User: My target is the co-regulatory protein PtrA N-terminal domain-containing protein from an unclassified Pseudomonas, possibly just one domain of it: MNHFKSVLLAGAMLLSSTVYAEGGGDRTFAHIEELMRMQQASAMMLTDIEKMPKKDQAPMVGEHMKMLGDVMDQLSKATPDTAMSDKDKMVWMQKHQAIVADVLSQMRREHAMMFSLSHNLN

The starting design is a 69-residue minibinder: MTEKEKKLFKKYFSGEQALLHFKNALKLGEILADFIIKYKVKDEKTEKLRKEMIEFGKEVGEEFIEYLE

Predicted starting complex, target first:
Amino acid sequence: MNHFKSVLLAGAMLLSSTVYAEGGGDRTFAHIEELMRMQQASAMMLTDIEKMPKKDQAPMVGEHMKMLGDVMDQLSKATPDTAMSDKDKMVWMQKHQAIVADVLSQMRREHAMMFSLSHNLN
Amino acid sequence: MTEKEKKLFKKYFSGEQALLHFKNALKLGEILADFIIKYKVKDEKTEKLRKEMIEFGKEVGEEFIEYLE
């Protein structure tokens, strides 16, 4: 018997029973977490692009730039719920900054690919 | 960029893509700046991110200036 899995399952059940009594899900961070999922999807796309042959990377990097633009457009409109506690607002701000940091990281990866292709010495 | 590197770059990337990369860097900087102003954020993590953002914007501008003409 795997004690680790039993502890994780019991912990998940306790968290579910004590986590915010909202039947339809946690709405406190729903919008910002959706943006985090969009940013994560763009990160996965970029990882896939980095695995392609260099000649195929070029057009895909352009498409990835457009995806980051869409993420940023939505991020620029995001605001914390006016009903948030100060503590929840601080968590929202941390999530916002995590998205910004990851988008910057993805732009640095785009930049690196653009210069790798420009300086590719096959 | 040397002329050889510029020619190779144009083989793979349009000036439109270079411009979009630069515009994205500027837009991200605006998002962070607006956030800092709106919420009056001064924490160490945000300051580090702001400095990284400025440095990245300089790198992009310096390396792609020939495509921004």
């Amino acid at each position: 018997m795997n004690h680790f899995k039993s502890v994780l399952l019991a912990g998940a059940m306790l968290l579910s029973s004590t986590v915010y009594a909202e039947g339809g899900g946690d709405r406190t961070f729903a919008h910002i977490e959706e943006l985090m999922r969009m940013q994560q999807a763009s990160a996965m796309m970029l990882t896939d692009i980095e695995k392609m042959p260099k000649k195929d990377q070029a057009p895909m990097v352009g498409e990835h730039m457009k995806m980051l633009g869409d993420v940023m457009d939505q991020l620029s409109k995001a605001t914390p719920d006016t009903a948030m506690s100060d503590k929840d607002k601080m968590v929202w701000m941390q999530k916002h900054q995590a998205i910004v940091a990851d988008v910057l990281s993805q732009m640095r990866r785009e930049h690196a690919m653009m210069f790798s292709l420009s300086h590719n010495l096959n | 960029m040397t002329e050889k590197e510029k020619k190779l770059f144009k083989k793979y990337f349009s000036g439109e893509q270079a411009l979009l990369h630069f515009k994205n860097a500027l837009k991200l900087g605006e998002i962070l700046a607006d956030f800092i102003i709106k919420y009056k954020v001064k924490d160490e993590k945000t300051e580090k991110l702001r400095k990284e953002m400025i440095e990245f914007g300089k790198e992009v501008g310096e390396e792609f200036i020939e495509y921004l003409e």

How does it sit on the target?

Model: It lays three helices against a largely helical, methionine-rich surface. Helix 2 runs along the site, with binder His21, Leu28, Ile31, Phe35 and Tyr39 facing the target. Helix 1 lies near target Ala58 and Ser118, while helix 3 follows the target from Gln97 to Phe115. All structures and binding effects here are computed predictions, not experimental findings.

User: Binder His21 hydrogen-bonds to target His111 and touches Met65 and Met114. Binder Phe35 rests on target Met93, His96 and Gln97, and binder Glu52 grazes target Leu104 and Arg108. With p.His21Phe, p.Phe35Trp and p.Glu52Leu, is binding stronger or weaker?

Model: Weaker, by prediction, so the starting design remains the parent, the best design so far. Phe21 adds target Met107 and Glu110 but cannot form the hydrogen bond. Trp35 trades target Gln97 for Trp92, Leu52 stays marginal, and binder Leu28, Tyr39 and Phe56 lose some packing. Larger rings may disturb the fit, though no substitution can be blamed alone.

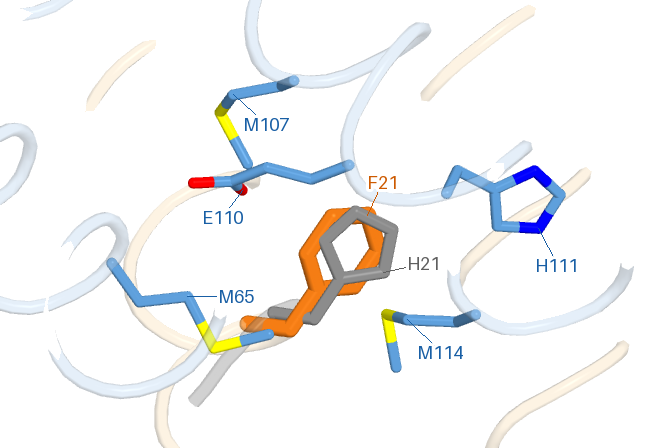
The p.His21Phe site, with the old side chain gray, the new one orange, and target Met65, His111, Met114 and their neighbors blue. In every panel, a dashed line is a polar contact in that particular model; only those that persist from model to model count as bonds in the text.

User: Binder Leu49, in helix 3, sits against target Val100 and Ala101. Is the p.Leu49Gln variant going to bind worse?

Model: No, it is predicted to bind about equally, and the parent stays. Gln49 hydrogen-bonds to target Gln97, which may offset the lost nonpolar packing.

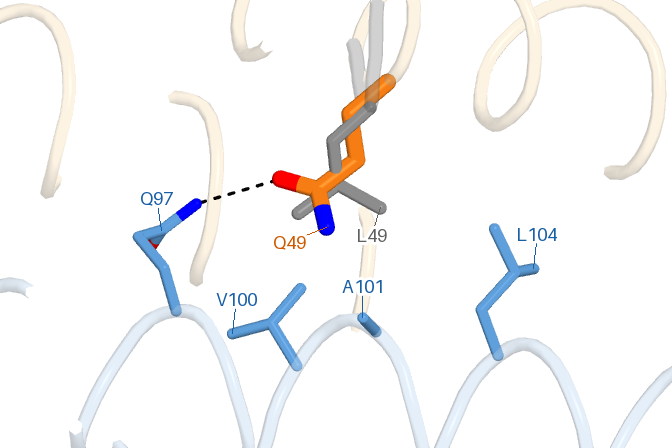
The p.Leu49Gln site beside target Gln97, Val100 and Ala101.

User: Binder Phe64, in helix 3, has no lasting target contact. How would p.Phe64Leu change the interaction?

Model: It likely wouldn't, according to the model, so the parent is kept. Leu64 does not engage the target either. Some helix 1 contacts disappear, including binder Glu5's hydrogen bond to target His119, without evident cost.

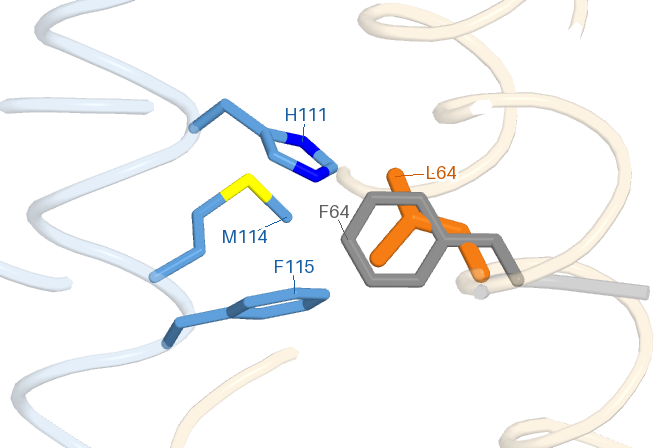
The p.Phe64Leu site with target His111, Met114 and Phe115.

User: Binder Lys27, in helix 2, lies on target Met72 and forms a salt bridge with Asp73. Does the p.Lys27Phe variant hold on as well?

Model: Yes, just as well in the prediction, though it is not adopted. The ring covers target Met72, Asp73 and Ser76, perhaps compensating for the missing charge pair.

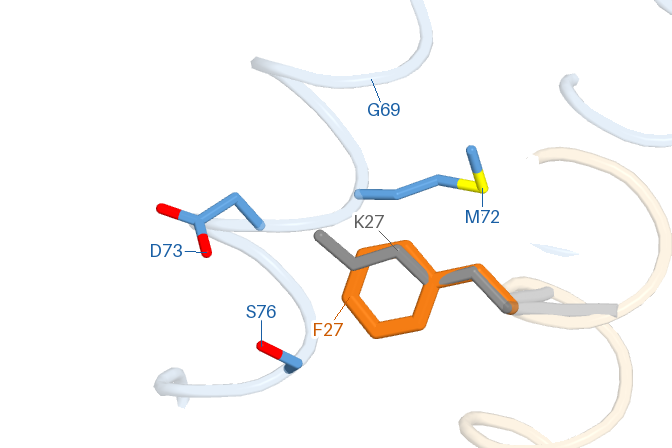
The p.Lys27Phe site beside target Met72, Asp73 and Ser76.

User: Nearby, binder Ile31 contacts target Met72, Leu75 and Ser76, and binder Ala25 just brushes target Met107. How would you characterize the impact of p.Ala25Trp, p.Lys27Arg and p.Ile31Thr on the bound state?

Model: The modelled bound state is destabilized, and the parent stands. Arg27 keeps the salt bridge and Trp25 gains nothing, while Thr31 retains only target Leu75. Binder His21 also loses its hydrogen bond. A smaller, polar residue at 31 probably covers this greasy patch poorly, but the bulky tryptophan could also contribute.

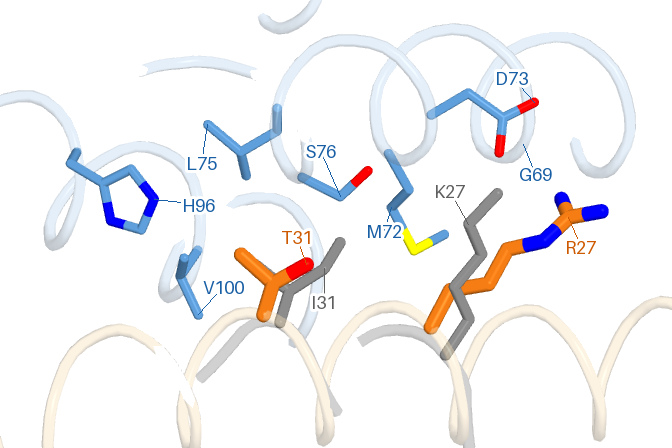
The p.Ile31Thr and p.Lys27Arg sites with target Met72, Asp73, Leu75 and Ser76.

User: Binder Glu63, in helix 3, hydrogen-bonds to target His111 and touches Phe115. Is p.Glu63Phe likely to harm binding?

Model: No, it is predicted to be beneficial, and this variant becomes the parent. Phe63 lies against target His111, although the hydrogen bond is gone and neither it nor binder Met1 now touches target Phe115. An aromatic ring plausibly suits these largely nonpolar surroundings better than a carboxylate, which is costly to strip of water.

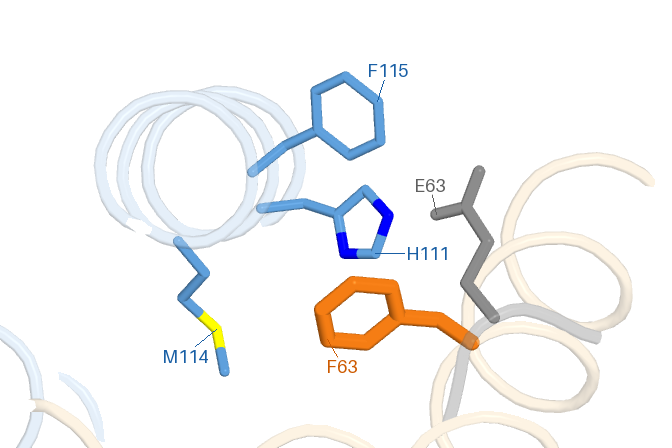
The p.Glu63Phe site beside target His111, Met114 and Phe115.

User: Binder Phe35 now meets target Trp92, Met93, His96 and Gln97, while binder Ala25 and Glu52 hardly reach the target. Pick the word for binding with p.Ala25His, p.Phe35Val and p.Glu52Phe: stronger or weaker?

Model: Weaker, as computed, so none is kept. Val35 reaches only target Met93 and His96, and His25 stays marginal. Phe52 settles on target Leu104 and Arg108, but binder Glu59 loses its salt bridge to that arginine. Removing the ring at 35 is one plausible cause.

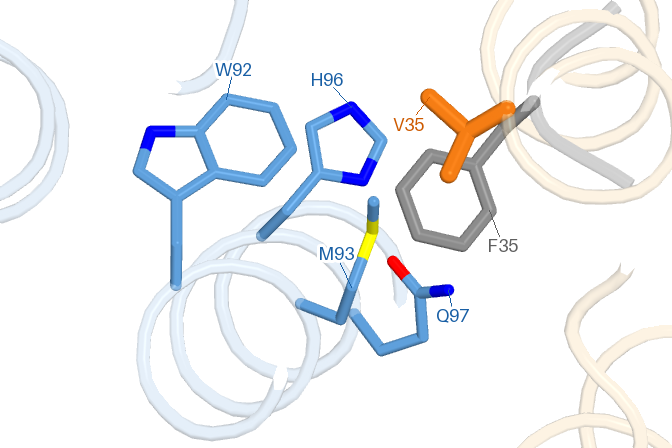
The p.Phe35Val site with target Trp92, Met93, His96 and Gln97.

User: Binder Leu8, in helix 1, touches target Leu121, binder His21 still bonds to target His111, and binder loop residue Val41 skims target Met93. Will the variant with p.Leu8Tyr, p.His21Arg and p.Val41Thr bind worse?

Model: Yes, worse in the model, and the parent stays. Tyr8 adds target Leu117 and Ser118, and Thr41 remains peripheral. Arg21 keeps a hydrogen bond to target His111 but no longer packs against it, and binder Met53 leaves target Leu104. Histidine's compact shape may matter alongside its bonding, though this variant does not isolate that.

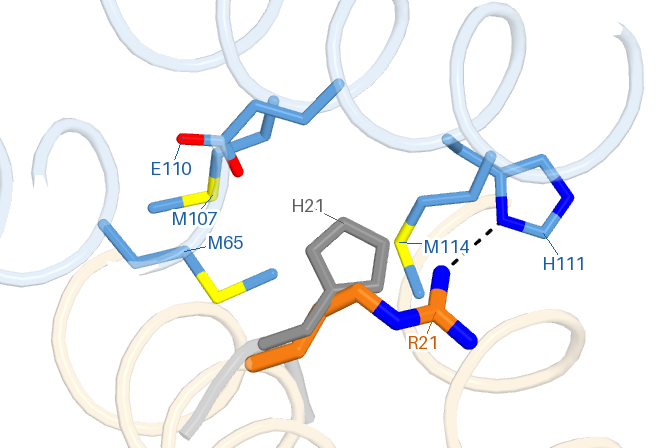
The p.His21Arg site among target Met65, His111 and Met114.

User: Binder Tyr12, in helix 1, touches target Ala58, and binder Met53, in helix 3, touches target Leu104. How would p.Tyr12Met and p.Met53Trp, together with p.Phe35Leu at the target's Trp92 patch, change the interaction?

Model: They are expected to weaken it and are dropped. Met12 adds target Leu117, but Leu35 keeps only target His96, and Trp53 scarcely meets target Leu104. Binder Leu49 also loses target Val100. Thinner packing along helices 2 and 3 probably outweighs the new contacts elsewhere.

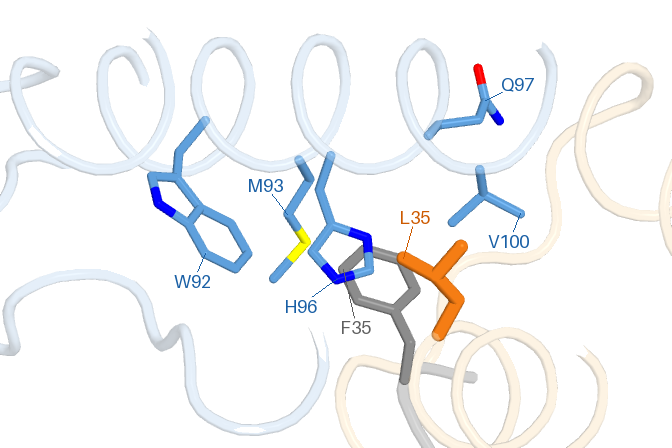
The p.Phe35Leu site with target Trp92, Met93, His96 and Gln97.

User: Binder Phe64 still makes no steady contact. Does the p.Phe64Tyr variant hold onto the target as well as before?

Model: Yes, just as well by prediction, leaving the parent in place. Tyr64 finds no partner on the target either, which fits a position outside the interface.

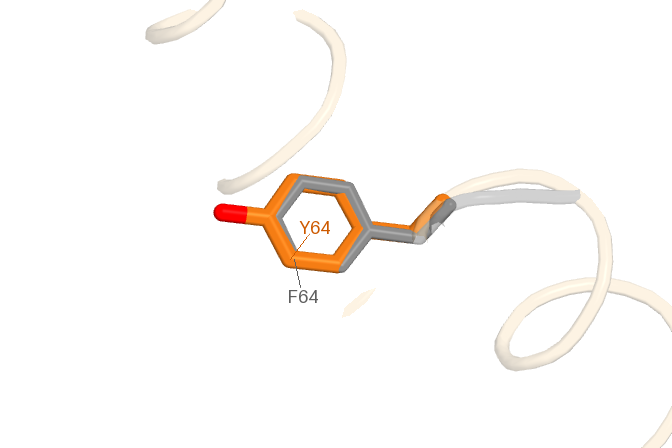
The p.Phe64Tyr site, with no target residue near enough to draw.

User: Binder Glu5, in helix 1, leans on target His119. What does p.Glu5Asn do to the bound state?

Model: The computed bound state is about as stable, so the parent stays. Asn5 keeps the contact and adds a hydrogen bond to target His119. At the rim, competition from water may make such a bond worth little.

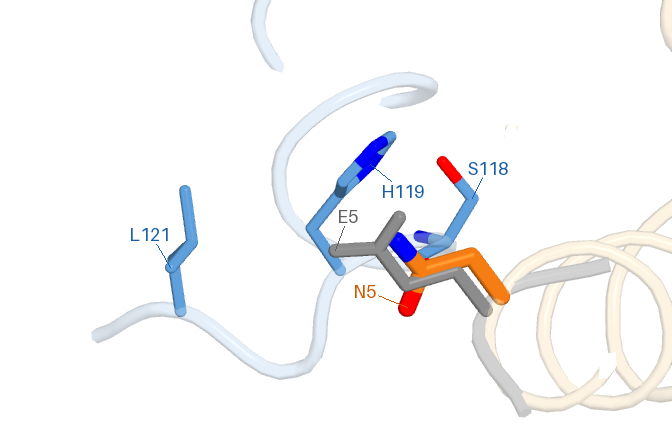
The p.Glu5Asn site beside target Ser118, His119 and Leu121.

User: Binder Gly57, in helix 3, has no persistent target contact. Is p.Gly57Ala likely to be harmful?

Model: No, it is predicted to be neutral and is not carried forward. Ala57 also stays clear of the target. Alanine generally favors a helix more than glycine does, but no benefit shows here.

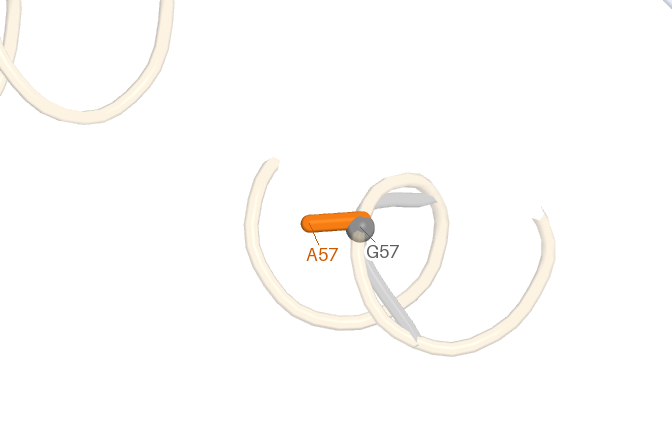
The p.Gly57Ala site, with no target residue close enough to show.

User: Binder Asn24, in helix 2, hydrogen-bonds to the backbone of target Met65 and touches Met72 and Met107. Is binding stronger or weaker with p.Asn24Leu?

Model: Neither; it is modelled as about equal, and the parent is retained. Leu24 nestles among those same methionines, so nonpolar packing may replace what the hydrogen bond provides.

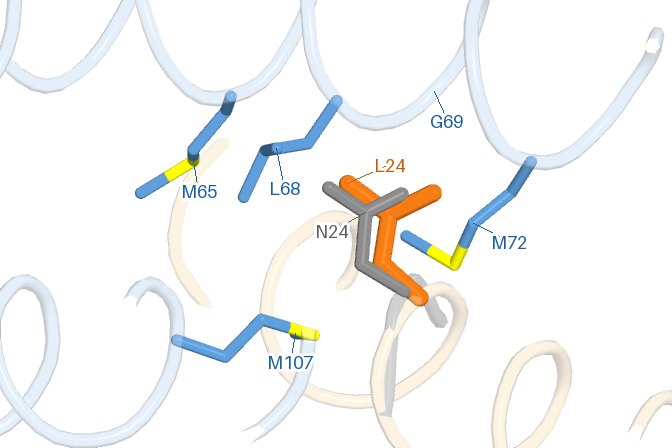
The p.Asn24Leu site among target Met65, Met72 and Met107.

User: Binder Tyr12 rests on target Ala58. Is the p.Tyr12Asn variant going to bind worse?

Model: No, about equally in the prediction, with no change of parent. Asn12 instead hydrogen-bonds to the backbone of target Leu117, suggesting the ring is dispensable. Binder Lys27 loses its salt bridge without an evident penalty.

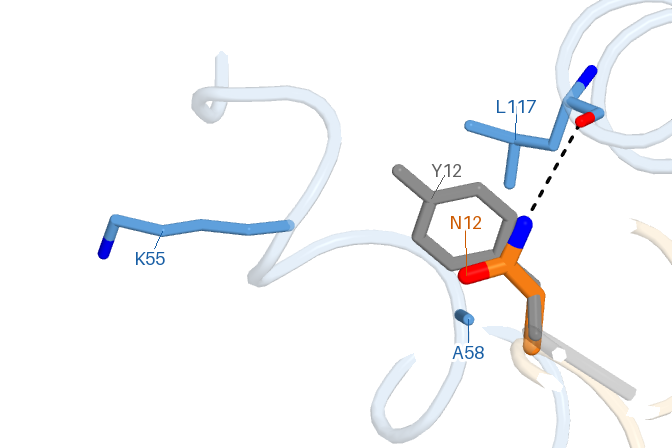
The p.Tyr12Asn site with target Lys55, Ala58 and Leu117.

User: Binder Val41 only grazes target Met93 from its loop. How would p.Val41Leu change the interaction?

Model: It is not expected to change it, so the parent stays. Leu41 brushes target Gln97 instead, probably too lightly to matter.

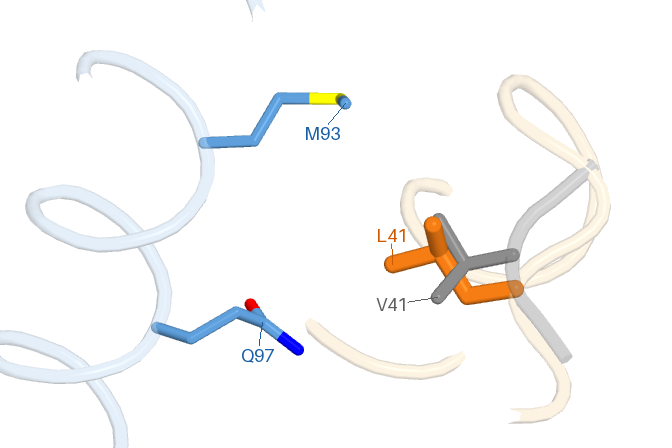
The p.Val41Leu site near target Met93 and Gln97.

User: Binder Phe9, in helix 1, contacts target Met114 and Ser118. Binder Gln17, in helix 2, bonds to the backbone of target Ala58 and touches Gly62, while binder Glu62, in helix 3, has no steady partner. With p.Phe9Leu, p.Gln17Glu and p.Glu62Lys, does the variant hold on as well?

Model: Yes, and even better by prediction, making it the new parent. Leu9 keeps only target Ser118, Glu17 keeps only target Gly62, and Lys62 stays unengaged. Binder Tyr12 gains target Leu117, and binder Glu59 swaps its salt bridge with target Arg108 for a hydrogen bond to target His111. These contacts do not clearly explain the gain, and no single substitution can take the credit.

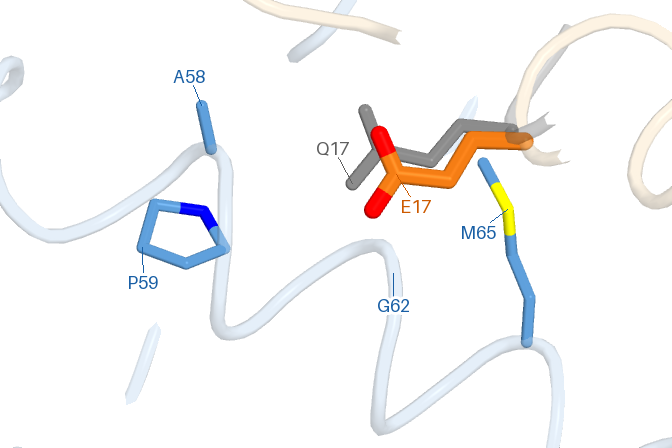
The p.Gln17Glu site beside target Ala58, Pro59, Gly62 and Met65.

User: Alongside those contacts of binder Leu9 and Glu17, binder Phe63 now lies on target His111 and Met114. How do p.Leu9Phe, p.Glu17Gln and p.Phe63Leu affect the bound state?

Model: It is predicted to be destabilized, so the parent stands. Phe9 regains target Met114, and Gln17 its backbone bond. Leu63 touches target His111 and Phe115 but not Met114, and binder Glu59 returns to target Arg108. Losing the ring at 63 may hurt, but so may the two reversions.

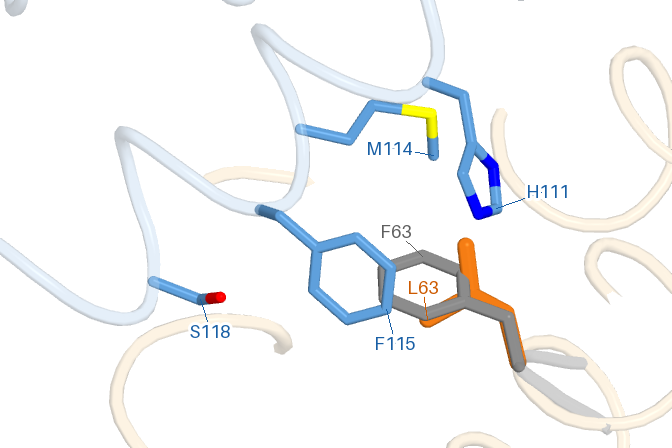
The p.Phe63Leu site with target His111, Met114 and Phe115.

User: Which design is best overall?

Model: The one carrying p.Phe9Leu, p.Gln17Glu, p.Glu62Lys and p.Glu63Phe. It is predicted to be far better than the start, with a confidently modelled interface: MTEKEKKLLKKYFSGEEALLHFKNALKLGEILADFIIKYKVKDEKTEKLRKEMIEFGKEVGKFFIEYLE

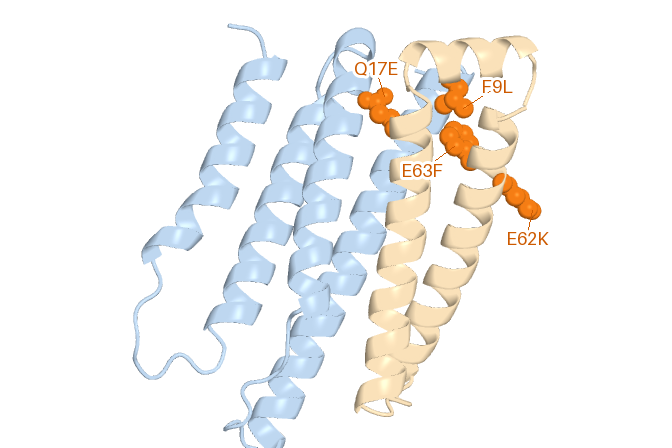
The whole final complex, with the target pale blue, the binder pale orange and side chains that differ from the start as orange spheres.

User: What does this target want from a binder?

Model: The predictions favor a long, closely fitted nonpolar face. Binder Leu28, Ile31, Met53 and Phe56 cover the patch around target Met72, Leu104 and Met107. Aromatic binder residues flank it, with Phe35 and Tyr39 near target Trp92 and Met93, and Phe13 near target Val61 and Leu117. For Phe13, Leu28, Tyr39 and Phe56, the evidence is contacts alone.

Around target His111, the predictions favor histidine at binder position 21 and phenylalanine at 63, the latter being the only substitution that helps by itself. Binder Leu9, Glu17 and Lys62 are favored as a set. Binder positions 12, 24, 27 and 49 tolerate trades between packing and polar bonds, and the single substitutions at 5, 41, 57 and 64 make little difference.

The predictions argue against replacing binder His21 or Phe35, making Ile31 small and polar, or putting bulky rings at 25 and 53, although each of those warnings comes from combined substitutions.